# Fitting a nanobody to a surface of grease and charge

How do you cover an oily patch on a protein when charged side chains lie all around it? Nonpolar groups favor close packing away from water, while buried charges and polar groups need partners to replace the water they lose. Our site, on a dinitrogenase iron-molybdenum cofactor biosynthesis protein from Treponema, poses both demands: it mixes leucines and aromatic rings with arginines, lysines and glutamates.

The binder is a 114-residue nanobody with three binding loops, CDR1 to CDR3. All structures here are computer models, and effects on binding are predicted from those models rather than measured.

Target sequence: MAYKIAIGTSDKKSVNLHFGEIESVSVYEVNESDGSYSFLEERKITRDPEKEECESGCSCGSNFAVKVGEVVSDCTYFLVAKIGPKPHRLLQENKVNCLEAPFEIEEAVSKLNGYYISHKKRESHVF

Starting nanobody: QVQLVESGGGLVQVGGSLRLSCVVSGSVSFLGYIGWYRQAPGKRREMVADIGFFGVTKYAGSVKGRFTISRDNAKKTSYLQMNNVKPEDTGVYYCRLEYYDDYWGQGTQVTVSS

Residues are numbered sequentially along each chain, not by an antibody scheme. Each round mutates the parent sequence, meaning the best design so far, and is compared with it.

## 1. What happens when leucine replaces an acid in CDR3?

The mutation is E98->L. In the parent sequence, the nanobody's E98 forms a salt bridge with the target's R89.

Prediction: Binding is reduced, and the parent stays. The variant has no reliable docked arrangement. Leucine cannot pair with arginine's charge, so the missing bridge is a likely cause.

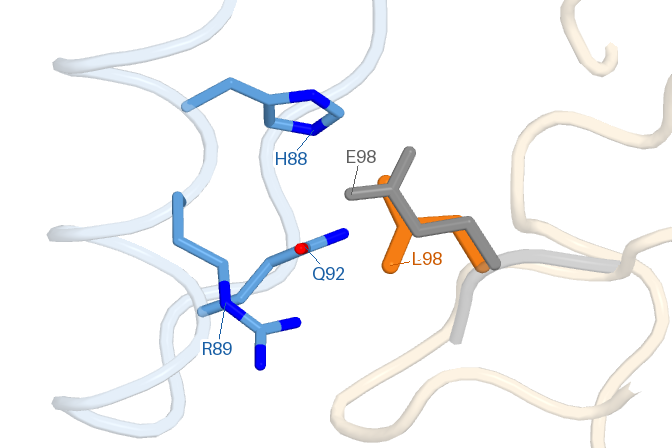
E98->L beside target H88, R89 and Q92, with the old side chain in gray, the new one in orange and target residues in blue. Throughout, dashed lines are the polar contacts of just the one model drawn; the discussion ignores those that don't recur across predictions.

## 2. How does an amide fare at the same position?

E98->Q keeps the approximate shape of the glutamate that pairs with target R89, but removes its charge.

Prediction: Affinity decreases, so E98 is kept. The glutamine makes no consistent contact with the target. Together with the leucine result, this suggests that the negative charge itself matters.

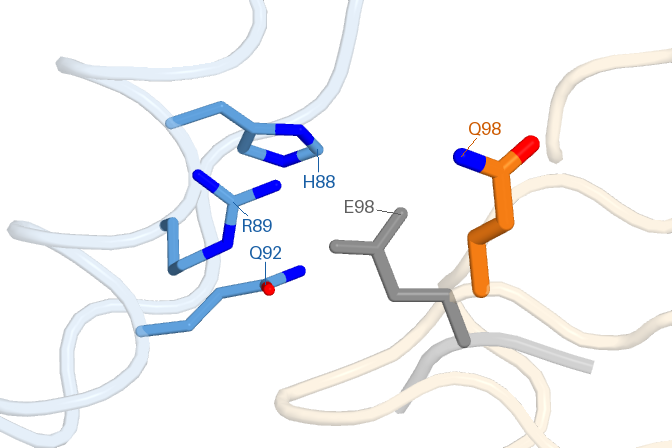
E98->Q with target H88, R89 and Q92.

## 3. What does arginine do at position 33?

Y33->R replaces a CDR1 tyrosine that rests against target H88 and E100 and hydrogen-bonds to the latter.

Prediction: The variant is expected to be a weaker binder and is dropped. Although arginine could in principle pair with target E100, no convincing complex emerges. Its long, charged side chain may fit poorly here.

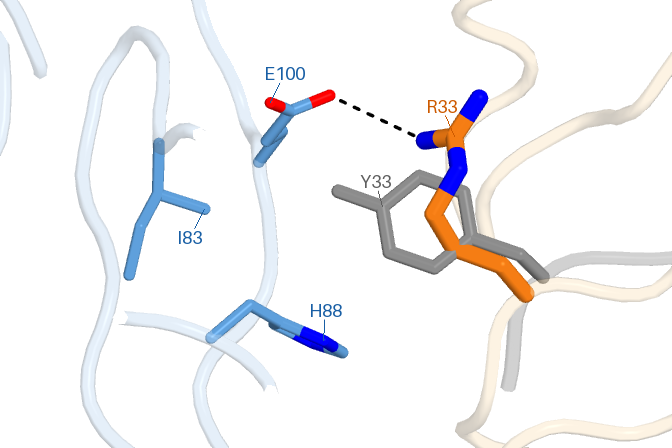
Y33->R with target I83, H88 and E100.

## 4. Leucine or threonine at position 31?

L31->T shortens a CDR1 side chain that lies against target Y77, N97, L99 and Y115.

Prediction: Affinity increases, and T31 joins the parent sequence. Threonine still touches target Y115 and now hydrogen-bonds to target N97, while the nanobody's Y99 loses its own hydrogen bond to that residue. A small side chain with both a hydroxyl and a methyl seems to suit this partly polar spot.

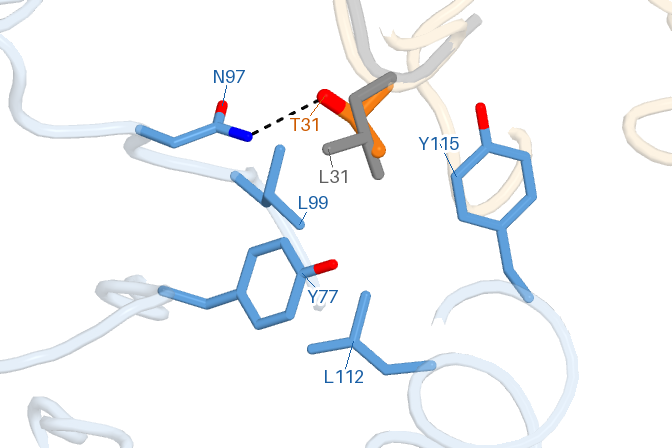
L31->T with target Y77, N97, L99 and Y115.

## 5. How does leucine compare with the ring at position 54?

The mutation is F54->L, in CDR2. The phenylalanine nestles among target L99, A101, F103, A108, K111 and L112.

Prediction: Binding is sharply reduced, and F54 stays. The model cannot place the variant with confidence. Leucine is hydrophobic too, but probably lacks the broad, flat surface needed to fill this pocket.

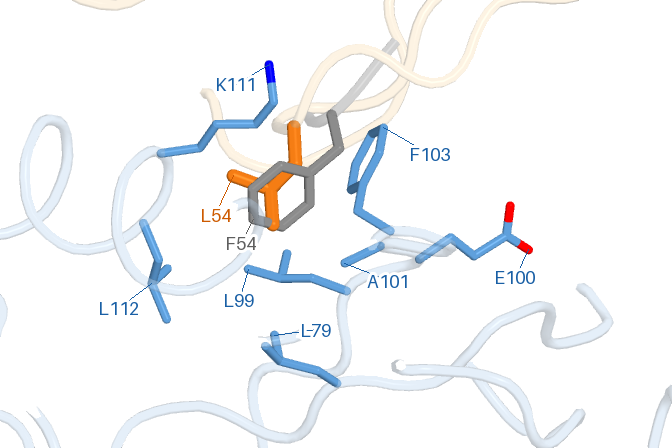
F54->L with target L99, A101, F103, K111 and L112.

## 6. What about histidine there?

F54->H puts a smaller, polar ring in place of the one lying against target L99, F103 and their neighbors.

Prediction: A much weaker binder is expected, and the parent is retained. No dependable binding mode appears. Histidine's nitrogens would likely find few hydrogen-bond partners in such oily surroundings.

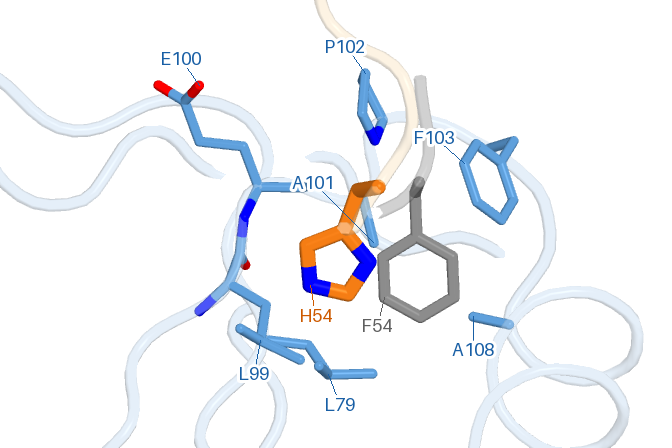
F54->H overlaid on the parent's pose, with target L79, L99, A101, F103 and A108.

## 7. Threonine or serine at position 31?

T31->S removes a methyl group from the residue that hydrogen-bonds to target N97 and touches Y115.

Prediction: Affinity decreases steeply, so threonine remains. The serine variant has no well-defined complex, despite keeping a hydroxyl. The methyl may supply packing and hold that hydroxyl in position.

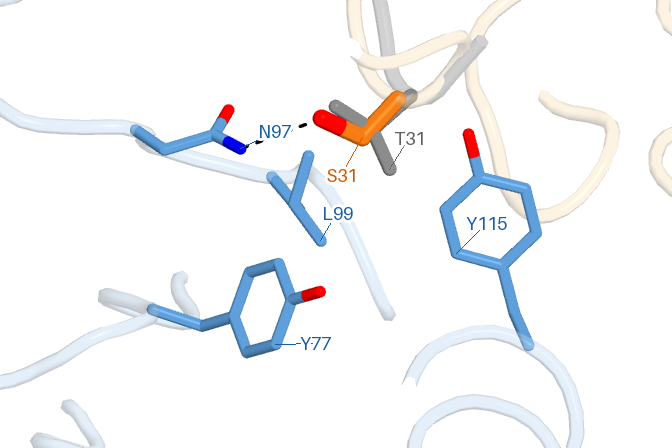
T31->S with target Y77, N97, L99 and Y115.

## 8. How does a branched side chain fare at position 54?

F54->I substitutes isoleucine for the ring that spans the target pocket from L99 to L112.

Prediction: Binding is greatly reduced, and the mutation is discarded. Its placement on the target is uncertain. As with leucine, greasiness alone appears insufficient without the right shape.

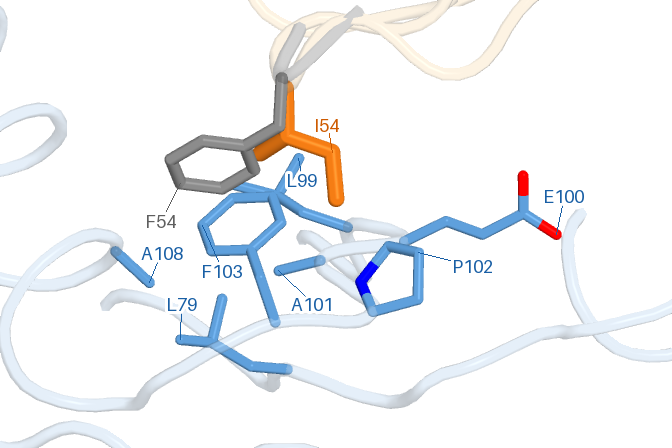
F54->I overlaid on the parent's pose, with target L79, L99, A101, F103 and A108.

## 9. What follows from enlarging one aromatic residue and trimming another?

This round combines F54->W and Y99->S. The nanobody's F54 occupies the hydrophobic pocket, while its Y99 only grazes target Q92 and N97.

Prediction: The pair is expected to bind far more weakly, and neither mutation is kept. No trustworthy arrangement is found. Tryptophan may be too large for the pocket, but its effect cannot be separated from that of the serine.

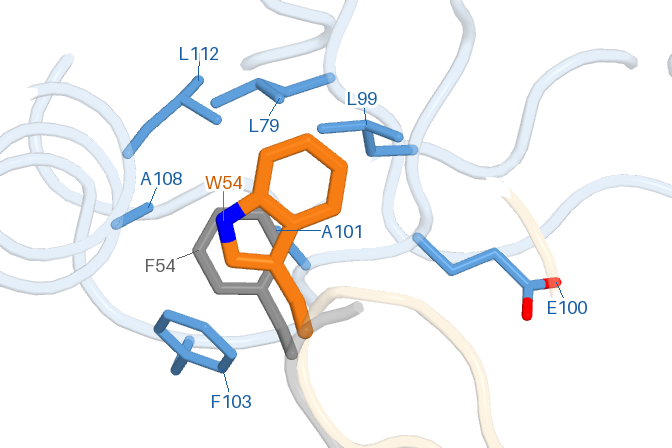
F54->W overlaid on the parent's pose, with target L99, A101, F103, A108 and L112.

## 10. Phenylalanine or leucine at position 30?

F30->L alters a CDR1 residue that leans on target Y115 and hydrogen-bonds to it through the nanobody backbone.

Prediction: Binding is essentially unchanged, and the parent keeps F30. Leucine preserves both interactions. The backbone bond needs no particular side chain, and a ring seems unnecessary for the packing.

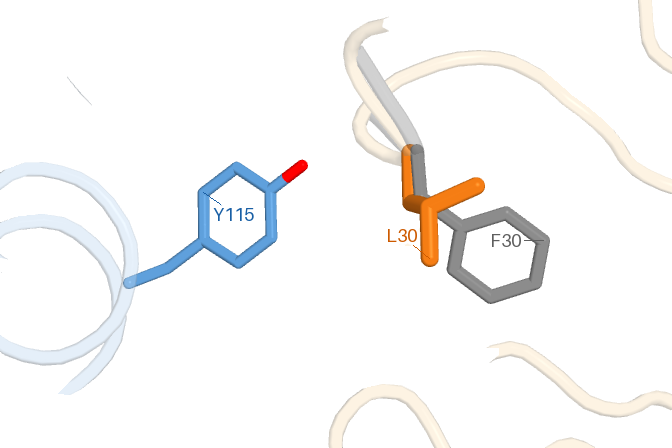
F30->L with target Y115.

## 11. What does asparagine do at position 54?

F54->N exchanges the ring surrounded by target L99, A101, F103 and L112 for a small amide.

Prediction: Affinity decreases heavily, leaving the parent in place. The variant fails to settle into a credible complex. Asparagine probably leaves the pocket underfilled while bringing polar atoms into it.

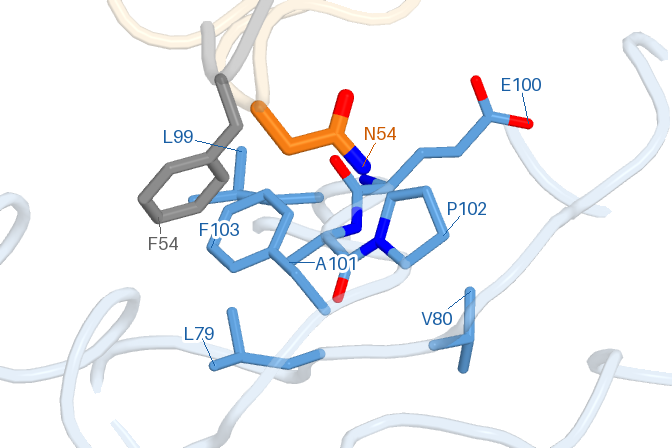
F54->N overlaid on the parent's pose, with target L79, L99, A101 and F103.

## 12. Valine or tyrosine at position 56?

V56->Y enlarges a CDR2 residue that currently sits against target P102.

Prediction: Binding is strongly reduced, so V56 stays. The model offers no secure placement. Crowding against the target loop is plausible, though there are no contacts to confirm it.

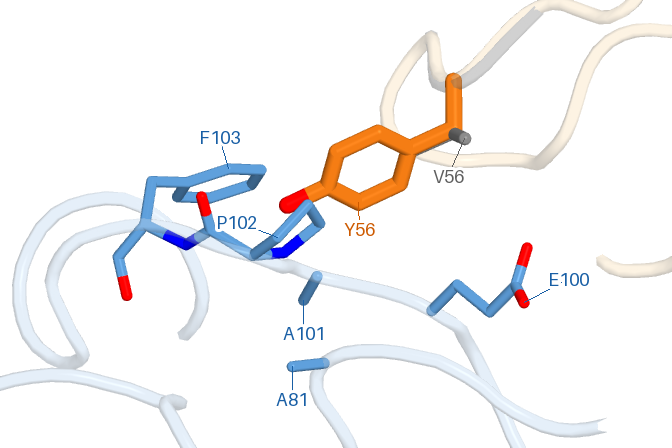
V56->Y overlaid on the parent's pose, with target E100, A101, P102 and F103.

## 13. What is the effect of removing a positive charge from CDR3?

R96->Y replaces a nanobody arginine that lies close to the target's similarly charged R89.

Prediction: Affinity is about the same, and R96 is retained. The tyrosine finds no lasting partner, although the nanobody's Y99 now packs against target N97. Any repulsion between the arginines may be mild, or relieving it may be offset elsewhere.

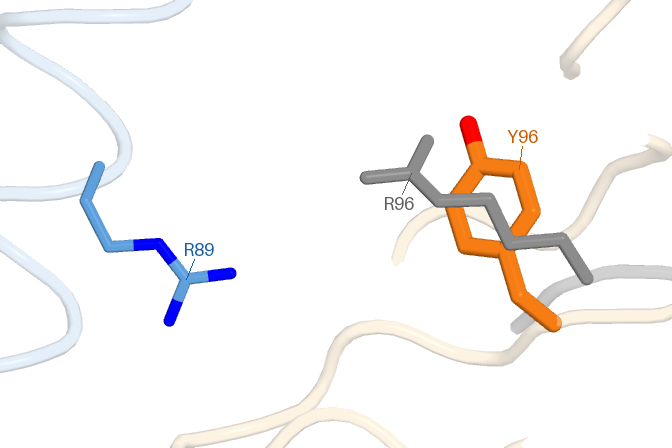
R96->Y with target R89.

## 14. Tyrosine or arginine at position 100?

The mutation is Y100->R. This CDR3 tyrosine contacts target Q92 and K95, with its backbone hydrogen-bonding to Q92.

Prediction: Binding is improved, and R100 is carried forward. The arginine lies along target K95 and hydrogen-bonds to its backbone, while the nanobody's F53 gains contact with target L99. Arginine's reach and hydrogen-bond donors may explain why it works even beside a lysine.

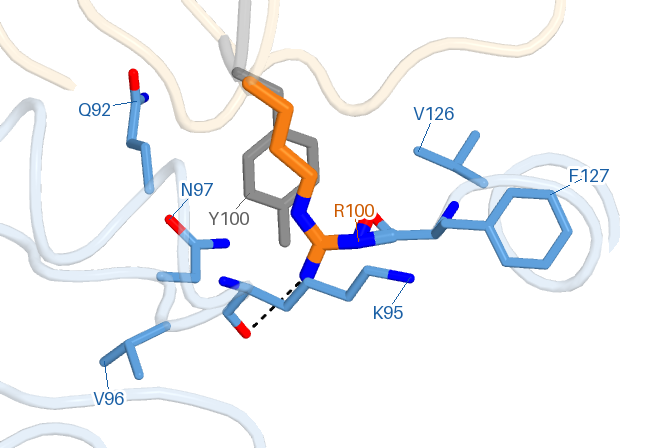
Y100->R with target Q92, K95, V96 and N97.

## 15. How do glutamate and methionine fare together in CDR1?

S27->E comes with F30->M. The serine only brushes target R122 and V126, while the phenylalanine has its packing and backbone hydrogen bond with target Y115.

Prediction: This is expected to be a stronger binder, and both mutations enter the parent sequence. E27 lies against target R122 and forms a salt bridge with it, and M30 keeps the Y115 interactions. Elsewhere, the nanobody's V56 gains contact with target E100, while its F53 and N73 lose touch with target L99 and Y115, respectively. The new bridge is an appealing explanation, but neither mutation is tested alone.

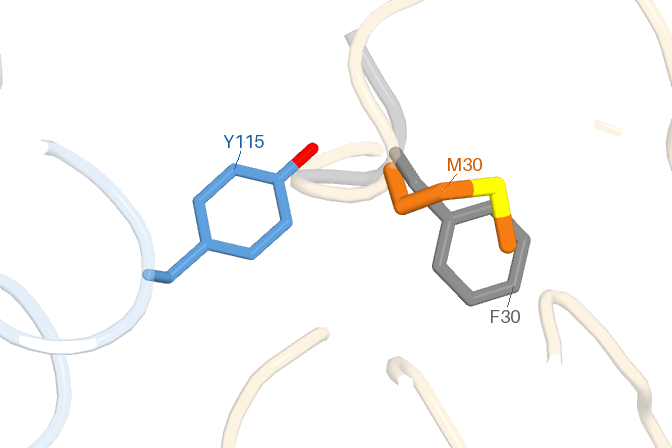
F30->M with target Y115.

## 16. What comes of a smaller side chain and a charge reversal?

V56->A is paired with R96->D. The nanobody's V56 now rests on target E100 and P102, and its R96 remains near target R89.

Prediction: Affinity decreases dramatically, and both mutations are set aside. No reliable complex is obtained, even though aspartate might have attracted R89. Lost valine packing or a disturbed CDR3 could each be responsible.

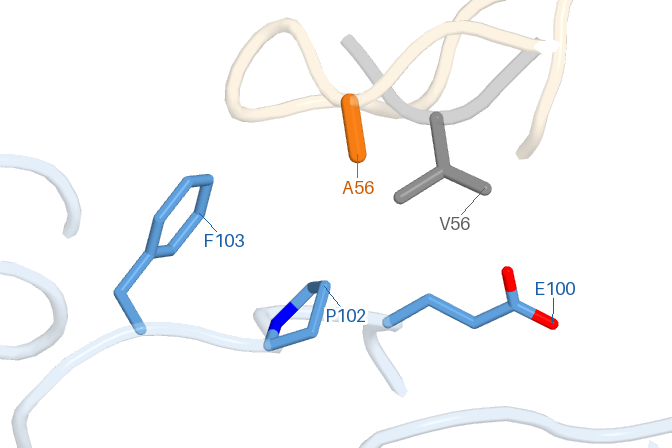
V56->A with target E100, P102 and F103.

## 17. What do asparagine at 33 and lysine at 102 do together?

The mutations are Y33->N and D102->K. The nanobody's Y33 packs against target H88 and E100, hydrogen-bonding to E100, while its D102 scarcely reaches target R89.

Prediction: Binding is improved, and both mutations are kept. N33 only skims target H88, and K102 packs against target R89. The nanobody's Y99 gains packing on target N97, its R100 backbone hydrogen-bonds to R89, and its R96 no longer sits near that arginine. CDR3 may have settled into a better fit, but the contacts do not readily explain the gain, and neither mutation can claim it alone.

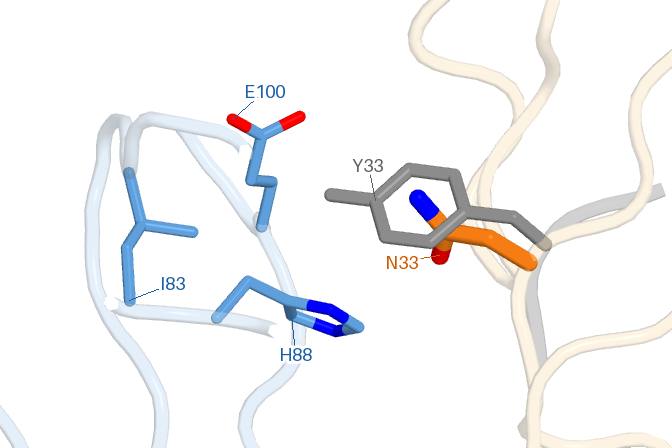
Y33->N with target I83, H88 and E100.

## What does this target want from a binder?

The best design carries S27->E, F30->M, L31->T, Y33->N, Y100->R and D102->K. It is predicted to bind far better than the starting nanobody, with a confidently modelled interface.

Final nanobody: QVQLVESGGGLVQVGGSLRLSCVVSGEVSMTGNIGWYRQAPGKRREMVADIGFFGVTKYAGSVKGRFTISRDNAKKTSYLQMNNVKPEDTGVYYCRLEYRDKYWGQGTQVTVSS

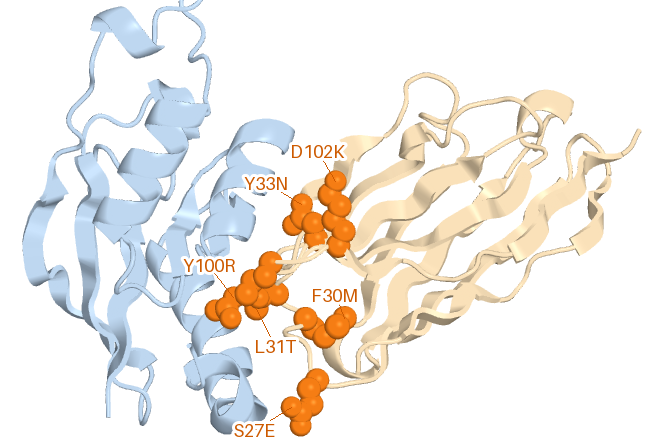
The whole final complex, with the target in pale blue, the nanobody in pale orange and side chains that differ from the start as orange spheres.

The predictions favor a precisely fitted hydrophobic center. The nanobody's F54 fills the pocket around target L99, F103 and L112, flanked by F53 on target L112 and Y115 and a compact V56 on target E100 and P102. In CDR1, they favor threonine at 31 to serve both target N97 and Y115, while position 30 accommodates several sizable nonpolar side chains.

Around that center, they favor well-placed polar partners: an acid at 98 for target R89, and arginine at 100 for the stretch around target K95. The final model also pairs nanobody E27 with target R122, K58 with target E100, and S29 with target E123, though these interactions are not tested individually. N33 and K102 are supported only as a pair.

The predictions argue against smaller or more polar replacements for the nanobody's F54, serine at 31, tyrosine at 56, arginine at 33 and a neutral residue at 98. They also caution against designing by charge alone, since removing the like charge at 96 brings no expected gain.